Side-chain choices in a minibinder against a CdvA-like protein

The surface this binder covers has two parts: a patch of strands and loops, and the exposed side of a neighbouring helix. Both mix charged, neutral polar and hydrophobic groups. They belong to a CdvA-like coiled-coil domain-containing protein from the TACK group of archaea, and the binder, a 92-residue helical miniprotein, lies across them mainly with its first helix. All structures and binding outcomes here are computed predictions, not measurements.

Target sequence: MMSEFTVAEFVRYVSKQVRDPYGRLVGKIAAFISDALSNVKTVVLEHGDGEFNSYSMDYISIENDIVKVLSALKVEASKVAGELALAWKKSLALEELLEKKEITSEIYEHFQSQFNTTLKELKDRASEILDKIKGRIAELESQIKVLQLATTSAKISYRIGEIDESYFNSIMNMIQTGMNRITSEKKDLEASANELEKLLTSPPELPKAGEAEEEAEDLGALVVHVKD

Starting binder: SNNKVYSQSELEQANFEAQDLTEAFYEAEEEYKFNPELKEEYLAELKELVAQLDENLAILSQTKDEELKQSLAKHEMLDGQFKKFVAELEAQ

Computed backbone of the complex, before any changes:
């Protein structure tokens, strides 16, 4: 849970424009849905064409009065990565306890069975999310190809005088802005995919007490984007 | 205000706003070309867009991020070009 807002705290954001993390305008906050304790659970956005979509508060970030709709794929990837990493650490600690004879084999088998079931479920979910990320990356690559073709077409039209400099500058500015946003999203998704692939193929090592500070910084940077 | 330290989120927001304001300026410029009899209405809109761009560039000027510095430099150049266009339009 990134943030919790009561109705009284959230109402001031109604009518505010909302962007995704890469700068795309998603819409405006039209309404919200609260639970019986007046905690906002769902935000309703209006996209400017009369269409409405609802978003769980899990995908809404508010910082310094700026409202963003987070990438669902990135949020879900971060959640499953953190859960998988934690489950791996517990599994490795369990193995160490048995090896040091701090637990019986009967107690070990009890926890091992539970942890293995959880690890399988998390690996399956991580694999599903990874496939969706790869699909989205392919979509972004297709958009890049279209924008590259559009860039070439605009340059040809400008060179032969079919469009003037003002139109050309407008087209190129829109394409460059779009390209920057697409590239930023693709970079984020590639990082998420790489992390999931690492966790699916190689569990993290269980660090000794002195070593945990350095290795935890790398793992902690990834986990910081997952709900505590 | 001049002594406020802006967060990374506020700098990113200002950058996104600058991008949208630039697009809006080009759109208004092209609409004026198709509707020259509405010169005074478009001139007022263009001036407002430049004023909003100036506000966002002042915020963005606090950035230490290299990508945002490059965006700032681009939009400062465009801001100058837009002000020149507005001045030329006023002189007509």
């Amino acid at each position: 849970m990134m943030s919790e807002f009561t109705v009284a705290e959230f109402v001031r954001y109604v009518s505010k424009q909302v962007r995704d993390p890469y700068g795309r305008l998603v819409g405006k906050i039209a309404a919200f849905i609260s639970d019986a304790l007046s905690n906002v659970k769902t935000v309703v956005l209006e996209h400017g064409d009369g269409e409405f979509n609802s978003y769980s508060m899990d995908y809404i970030s508010i910082e310094n009065d700026i409202v963003k709709v987070l990438s669902a794929l990135k949020v879900e990837a971060s959640k499953v990565a953190g859960e998988l990493a934690l489950a791996w650490k517990k599994s490795l600690a369990l193995e160490e306890l048995l090896e040091k004879k701090e637990i019986t084999s009967e107690i070990y088998e009890h926890f091992q069975s539970q942890f293995n079931t959880t690890l399988k479920e998390l690996k399956d979910r991580a694999s599903e999310i990874l496939d969706k990320i790869k699909g989205r990356i392919a979509e972004l690559e297709s958009q890049i190809k279209v924008l590259q073709l559009a860039t070439t077409s605009a340059k040809i039209s400008y060179r032969i005088g079919e469009i003037d400099e003002s139109y050309f500058n407008s087209i190129m500015n829109m394409i460059q802005t779009g390209m920057n946003r697409i590239t930023s999203e693709k970079k984020d998704l590639e990082a998420s995919a790489n992390e999931l692939e690492k966790l699916l193929t190689s569990p993290p090592e269980l660090p000794k007490a002195g070593e945990a500070e350095e290795e935890a910084e790398d793992l902690g940077a990834l986990v910081v984007h997952v709900k505590d | 205000s001049n002594n406020k330290v802006y967060s990374q989120s506020e700098l990113e927001q200002a950058n996104f706003e600058a991008q949208d304001l630039t697009e809006a300026f080009y759109e208004a410029e092209e609409e004026y070309k198709f509707n020259p009899e509405l010169k005074e209405e478009y001139l007022a809109e263009l001036k407002e867009l430049v004023a909003q761009l100036d506000e966002n560039l002042a915020i963005l000027s606090q950035t230490k991020d290299e990508e945002l510095k490059q965006s700032l430099a681009k939009h400062e150049m465009l801001d100058g070009q837009f002000k020149k266009f507005v001045a030329e339009l006023e002189a007509q």

Each variant is made from the best design so far, the parent, and compared with it. Mutations are always in the binder, and target residues are identified as such.

The predicted outcome of Glu12Ala+Tyr26Asn+Lys74Ile is a loss of binding. In the parent, Glu12 forms a salt bridge with target Lys68, Tyr26 lies against target Asn169, Ser170 and Asn173, and Lys74, on the third helix, hydrogen bonds to target Asn173. The variant cannot be placed reliably on the target. Losing the charge pair or the broad ring could be responsible, but the effects cannot be separated.

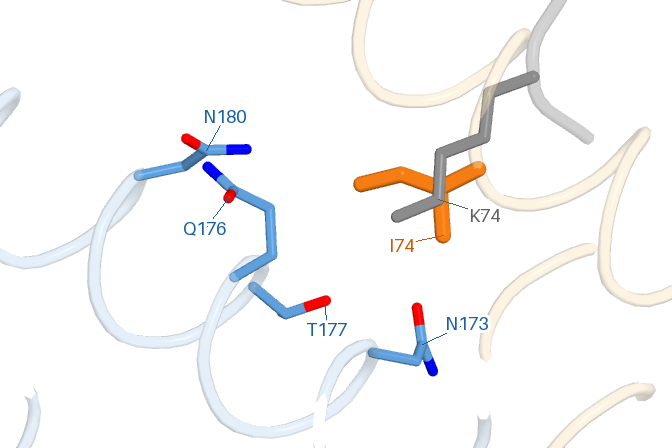
Lys74Ile, with the old side chain in gray, the new one in orange, and target Asn173, Gln176, Thr177 and Asn180 in blue. Here and below, any dashes link polar atoms that lie close in one sampled model; some don't hold up in repeat predictions, and the text doesn't count them.

Ser7Thr+Gln13Phe is expected to leave the binder less able to bind. Ser7, in the loop before the first helix, hydrogen bonds to target Asn64, and Gln13 rests on target Ile66. Both mutations add bulk and might crowd this end of the interface, though the variant's position is too uncertain to tell.

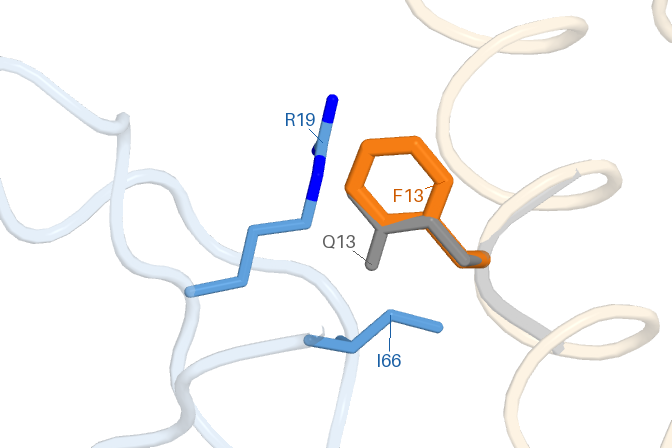
Gln13Phe near target Arg19 and Ile66, with the variant overlaid on the parent's pose.

According to the modelling, Glu23Gln+Ser71Gln+Lys74Glu greatly increases binding. Glu23, in the middle of the first helix, simply lies against target Met174. Gln23 keeps that contact and adds hydrogen bonds to target Ser170, Asn173 and the Met174 backbone. An amide can donate hydrogen bonds as well as accept them, which plausibly suits this neutral patch better than a carboxylate does.

Meanwhile, Gln71 grazes target Asn180, where serine had no lasting contact, and Glu74 gives up the lysine's bond to target Asn173. Binder Glu30 gains a hydrogen bond to target Ser170, and binder Glu29 loses its bond to target Ser166. No mutation is tested alone, and all three go forward in the new parent.

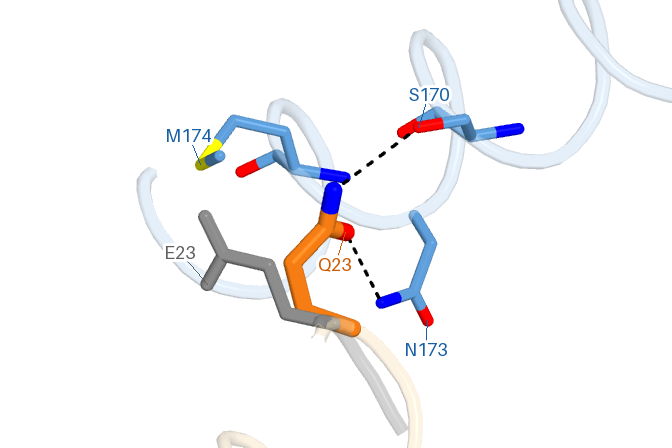
Glu23Gln with target Ser170, Asn173 and Met174.

With Phe16Ala+Phe34Glu, the binder is predicted to bind far less readily. Phe16 covers target Arg19, Pro21, Tyr22 and Gly23, while Phe34, at the far end of the first helix, meets target Tyr167. No dependable complex emerges for the variant. Alanine cannot fill the space of a ring, and glutamate adds negative charge toward target Asp164, so either could contribute.

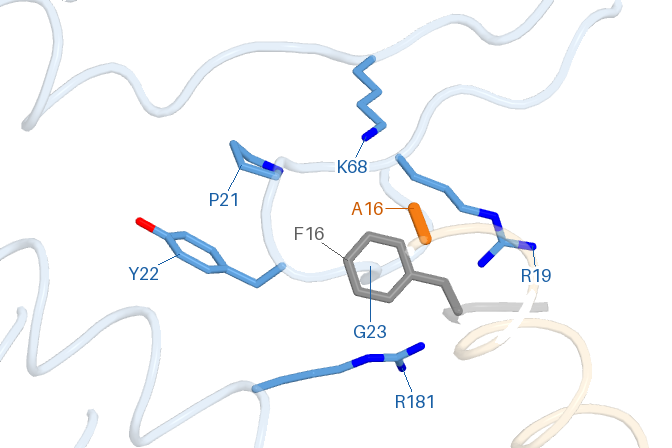
Phe16Ala with target Arg19, Pro21, Tyr22, Gly23, Lys68 and Arg181.

Ser9Phe+Gln23Phe probably leaves the binder holding less tightly, going by the prediction. Phe9 trades serine's hydrogen bond to target Glu63 for packing against target Glu63, Ile66 and Lys68. Phe23 touches target Asn173, Met174 and Thr177 but cannot make glutamine's hydrogen bonds, which seems the likelier cost. Binder Glu30 also shifts its hydrogen bond from target Ser170 to Ser166.

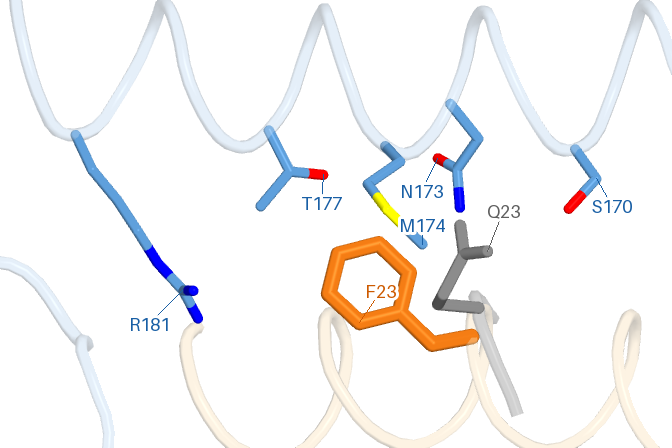
Gln23Phe with target Ser170, Asn173, Met174, Thr177 and Arg181.

For Glu17Tyr+Glu27Ile+Glu67Gln, the computed outcome is a large loss. In the parent, Glu17 pairs with target Arg19, Glu67 on the third helix pairs with target Lys187, and Glu27 only brushes target Met174. The variant has no trustworthy placement, but removing acidic partners for those basic residues is a reasonable explanation.

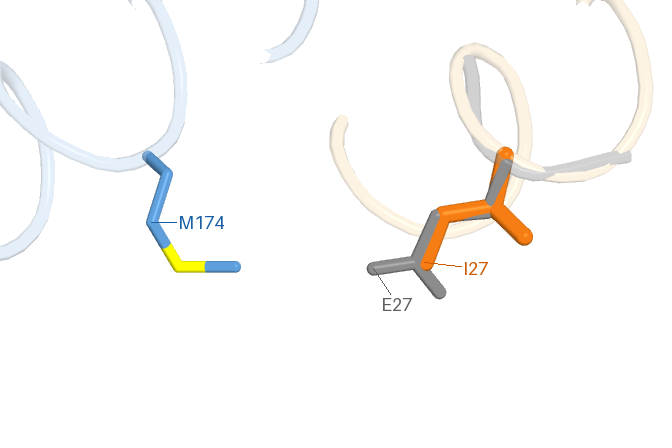
Glu27Ile near target Met174, with the variant overlaid on the parent's pose.

Lys33Tyr is expected to leave the binder far less able to bind. Lys33, late in the first helix, forms a salt bridge with target Asp164 and touches target Ser166. With tyrosine, the binding mode becomes uncertain. This single mutation suggests that the parent depends on the positive charge here, or has no room for a rigid ring.

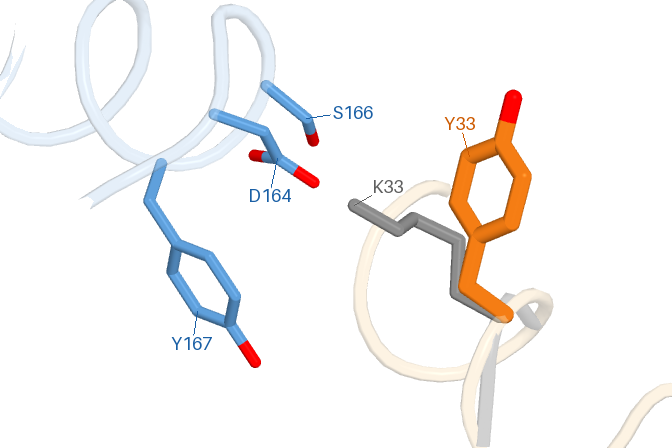
Lys33Tyr near target Asp164, Ser166 and Tyr167, with the variant overlaid on the parent's pose.

In the prediction, Asp20Gln+Gln71Tyr sharply decreases binding. Binder Asp20 bridges target Arg19 and Arg181, linking the two parts of the site, whereas Gln71 hardly reaches target Asn180. The new contacts cannot be read with any confidence. Losing the charge between the arginines is the more obvious suspect, although the tyrosine may also matter.

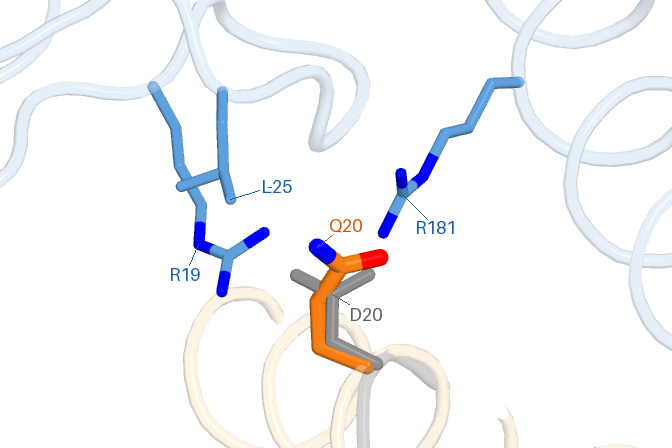
Asp20Gln near target Arg19, Leu25 and Arg181, with the variant overlaid on the parent's pose.

Carrying Ser9Val+Phe34Lys, the binder is predicted to bind more readily. Val9 replaces the hydrogen bond to target Glu63 with packing against target Glu63 and Ile66. Lys34 keeps only a trace of the ring's contact with target Tyr167, and binder Glu12 loses its salt bridge to target Lys68.

A small hydrophobic side chain may suit the strand surface, and lysine may be welcome in the neighbourhood of target Asp164. Either way, the ring at 34 is dispensable here, which points toward Phe16Ala as the trouble in Phe16Ala+Phe34Glu. Val9 and Lys34 both join the parent.

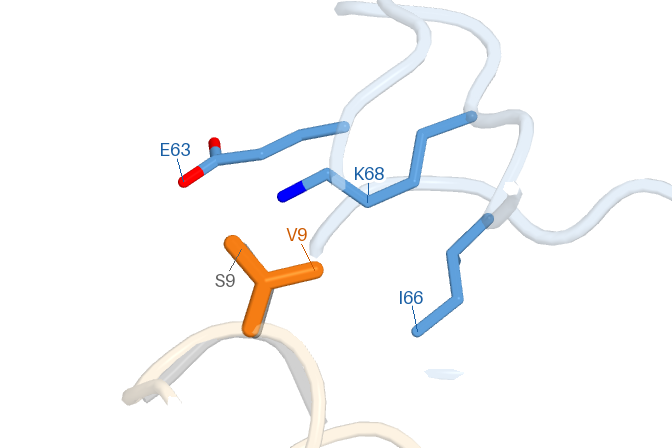
Ser9Val with target Glu63, Ile66 and Lys68.

Glu10Leu is modelled as leaving the binder less tightly bound. Both side chains sit against target Asn64 and Ile66, so the local contacts do not explain the result. Farther along the helix, binder Gln23 loses a hydrogen bond to the backbone of target Ser170, perhaps reflecting a small shift in seating.

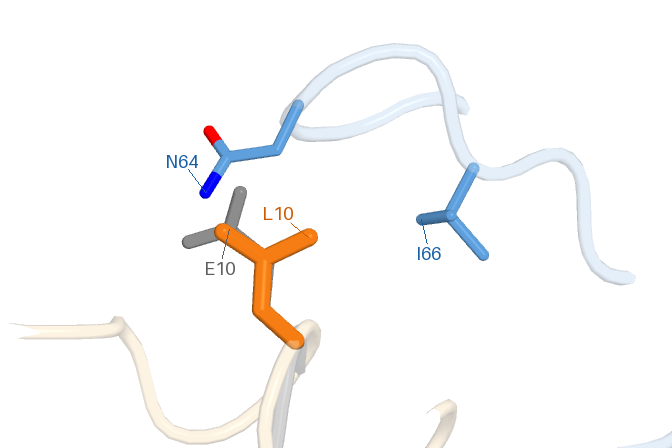
Glu10Leu with target Asn64 and Ile66.

The predicted effect of Glu30Ile on binding is an improvement. Glu30 touches target Ser166 and Tyr167 and hydrogen bonds to the serine and the tyrosine's backbone, but it also holds a negative charge close to target Asp164. Ile30 keeps the packing and drops both the bonds and the charge. Relief from repulsion appears to outweigh the lost hydrogen bonds, and Ile30 is carried forward.

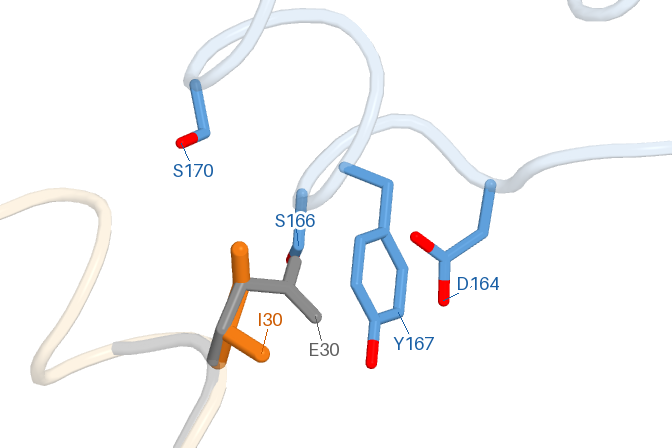
Glu30Ile with target Asp164, Ser166, Tyr167 and Ser170.

Thr22Ile is expected to leave the binder about as able to bind as before. Either side chain only skims target Asn173, so swapping a hydroxyl for more hydrocarbon probably matters little at this edge of the interface. The parent keeps Thr22.

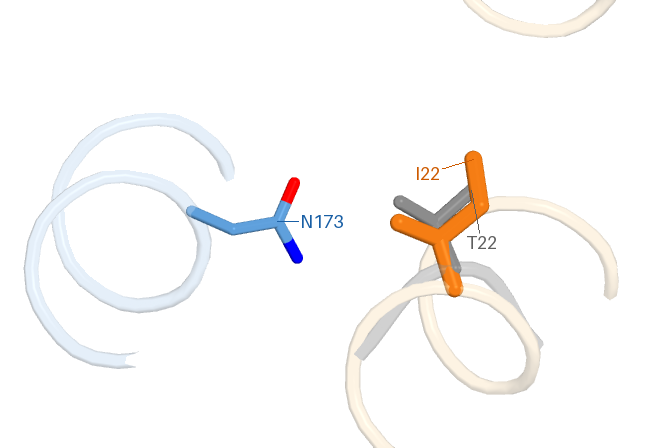
Thr22Ile with target Asn173.

According to the model, Phe16Ile greatly decreases binding. Isoleucine still reaches target Arg19 and Gly23 but no longer covers target Pro21 and Tyr22. Binder Glu10 also leaves target Ile66, and binder Glu17 loses its salt bridge to target Arg19. The return of the pairing between binder Glu12 and target Lys68 does not compensate. Hydrophobicity alone seems insufficient: this loop apparently needs the reach and flat face of a ring.

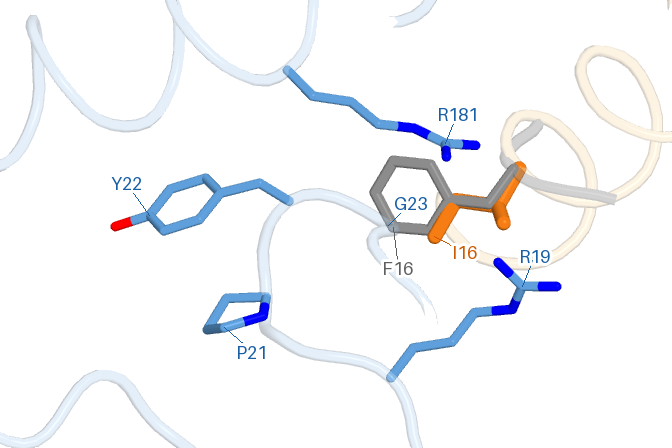
Phe16Ile with target Arg19, Pro21, Tyr22, Gly23 and Arg181.

With Phe16Trp+Gln23Glu, the binder is predicted to engage far less readily. Tryptophan covers the same target residues as phenylalanine. Glu23 retains the bond to target Asn173 and contact with target Met174, but loses the bonds to target Ser170 and the target backbone. Binder Glu12 regains target Lys68, and binder Thr22 settles against target Asn173. The loss fits a preference for a neutral hydrogen bond donor at 23, though the larger ring may share the blame.

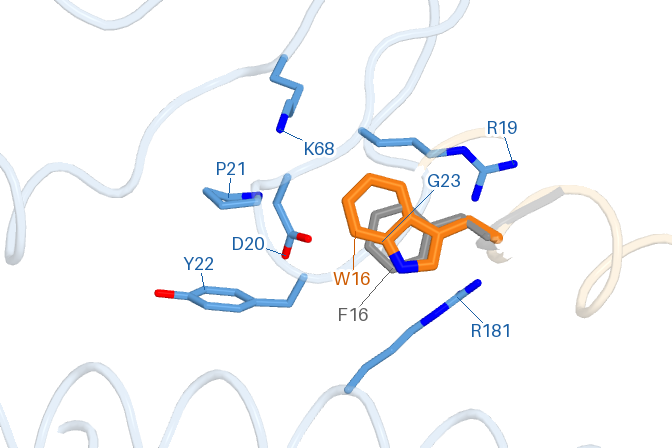
Phe16Trp with target Arg19, Asp20, Pro21, Tyr22, Gly23, Lys68 and Arg181.

Gln23Asn+Ile30Tyr probably loosens binding, as modelled. The shorter amide bonds to target Asn173, Thr177 and the Met174 backbone but misses target Ser170. Tyr30 touches target Tyr167 and gives up target Ser166. New hydrogen bonds from the binder's Phe16 backbone to target Arg181, and from its Thr22 to target Asn173, do not make up the difference. Side-chain length may matter at either mutated position.

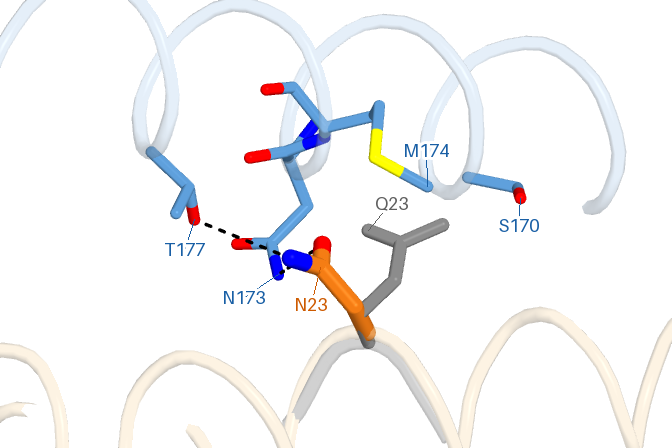
Gln23Asn with target Ser170, Asn173, Met174 and Thr177.

The computed outcome of Phe16Trp+Gln23Ser is a loss of binding. Ser23 keeps only the bond to target Asn173. Trp16 preserves the ring contacts, extends to target Lys68 and bonds through its backbone to target Arg181, while binder Glu12 and Thr22 again pick up target Lys68 and Asn173. The drop is smaller than with Phe16Trp+Gln23Glu. Since those variants differ only at 23, an acid there seems more costly than a short neutral side chain.

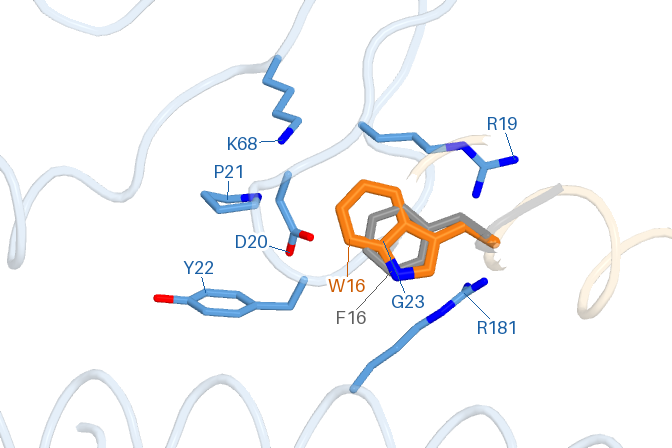
Phe16Trp beside the target stretch from Arg19 to Gly23, along with target Lys68 and Arg181.

Glu29Trp is expected to leave binding about the same. Glutamate's hydrogen bond to target Ser166 gives way to a glancing contact, and binder Thr22 gains a hydrogen bond to target Asn173. Position 29 is probably peripheral enough to accept either residue, and the parent keeps Glu29.

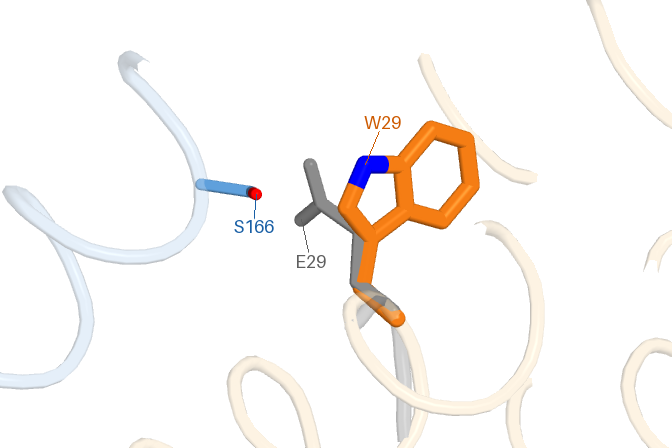
Glu29Trp with target Ser166.

The best design overall is the starting binder with Ser9Val+Glu23Gln+Glu30Ile+Phe34Lys+Ser71Gln+Lys74Glu. It is predicted to bind far better than the start, and its interface is modelled with confidence.

Final binder: SNNKVYSQVELEQANFEAQDLTQAFYEAEIEYKKNPELKEEYLAELKELVAQLDENLAILSQTKDEELKQQLAEHEMLDGQFKKFVAELEAQ

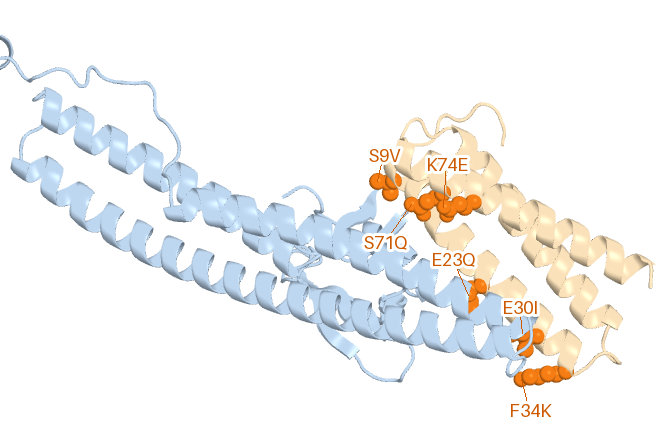
The whole final complex, with the target in pale blue, the binder in pale orange, and side chains that differ from the start as orange spheres.

For this target, the predictions favor a long helix with an aromatic ring at 16 and a neutral amide at 23. Phenylalanine at 16 covers target Arg19 and the adjoining loop; tryptophan reaches it too, but appears only in losing combinations. Glutamine at 23 has the length and donor group to bond with target Ser170, Asn173 and the nearby backbone. Acids at 17 and 20, facing the target arginines, and tyrosine at 26, against the target helix, look worth keeping, though that evidence comes from combined mutations.

Toward the ends of the helix, the predictions favor glutamate at 10, uncharged isoleucine at 30 and lysine at 33, which in the final model hydrogen bonds to target Ser166. Valine at 9 and lysine at 34 are favored as a pair, while 22 and 29 tolerate the replacements tried. The things to avoid are a smaller aliphatic residue at 16, tyrosine at 33, negative charge beside target Asp164 and, most likely, an acidic, shortened or aromatic side chain at 23.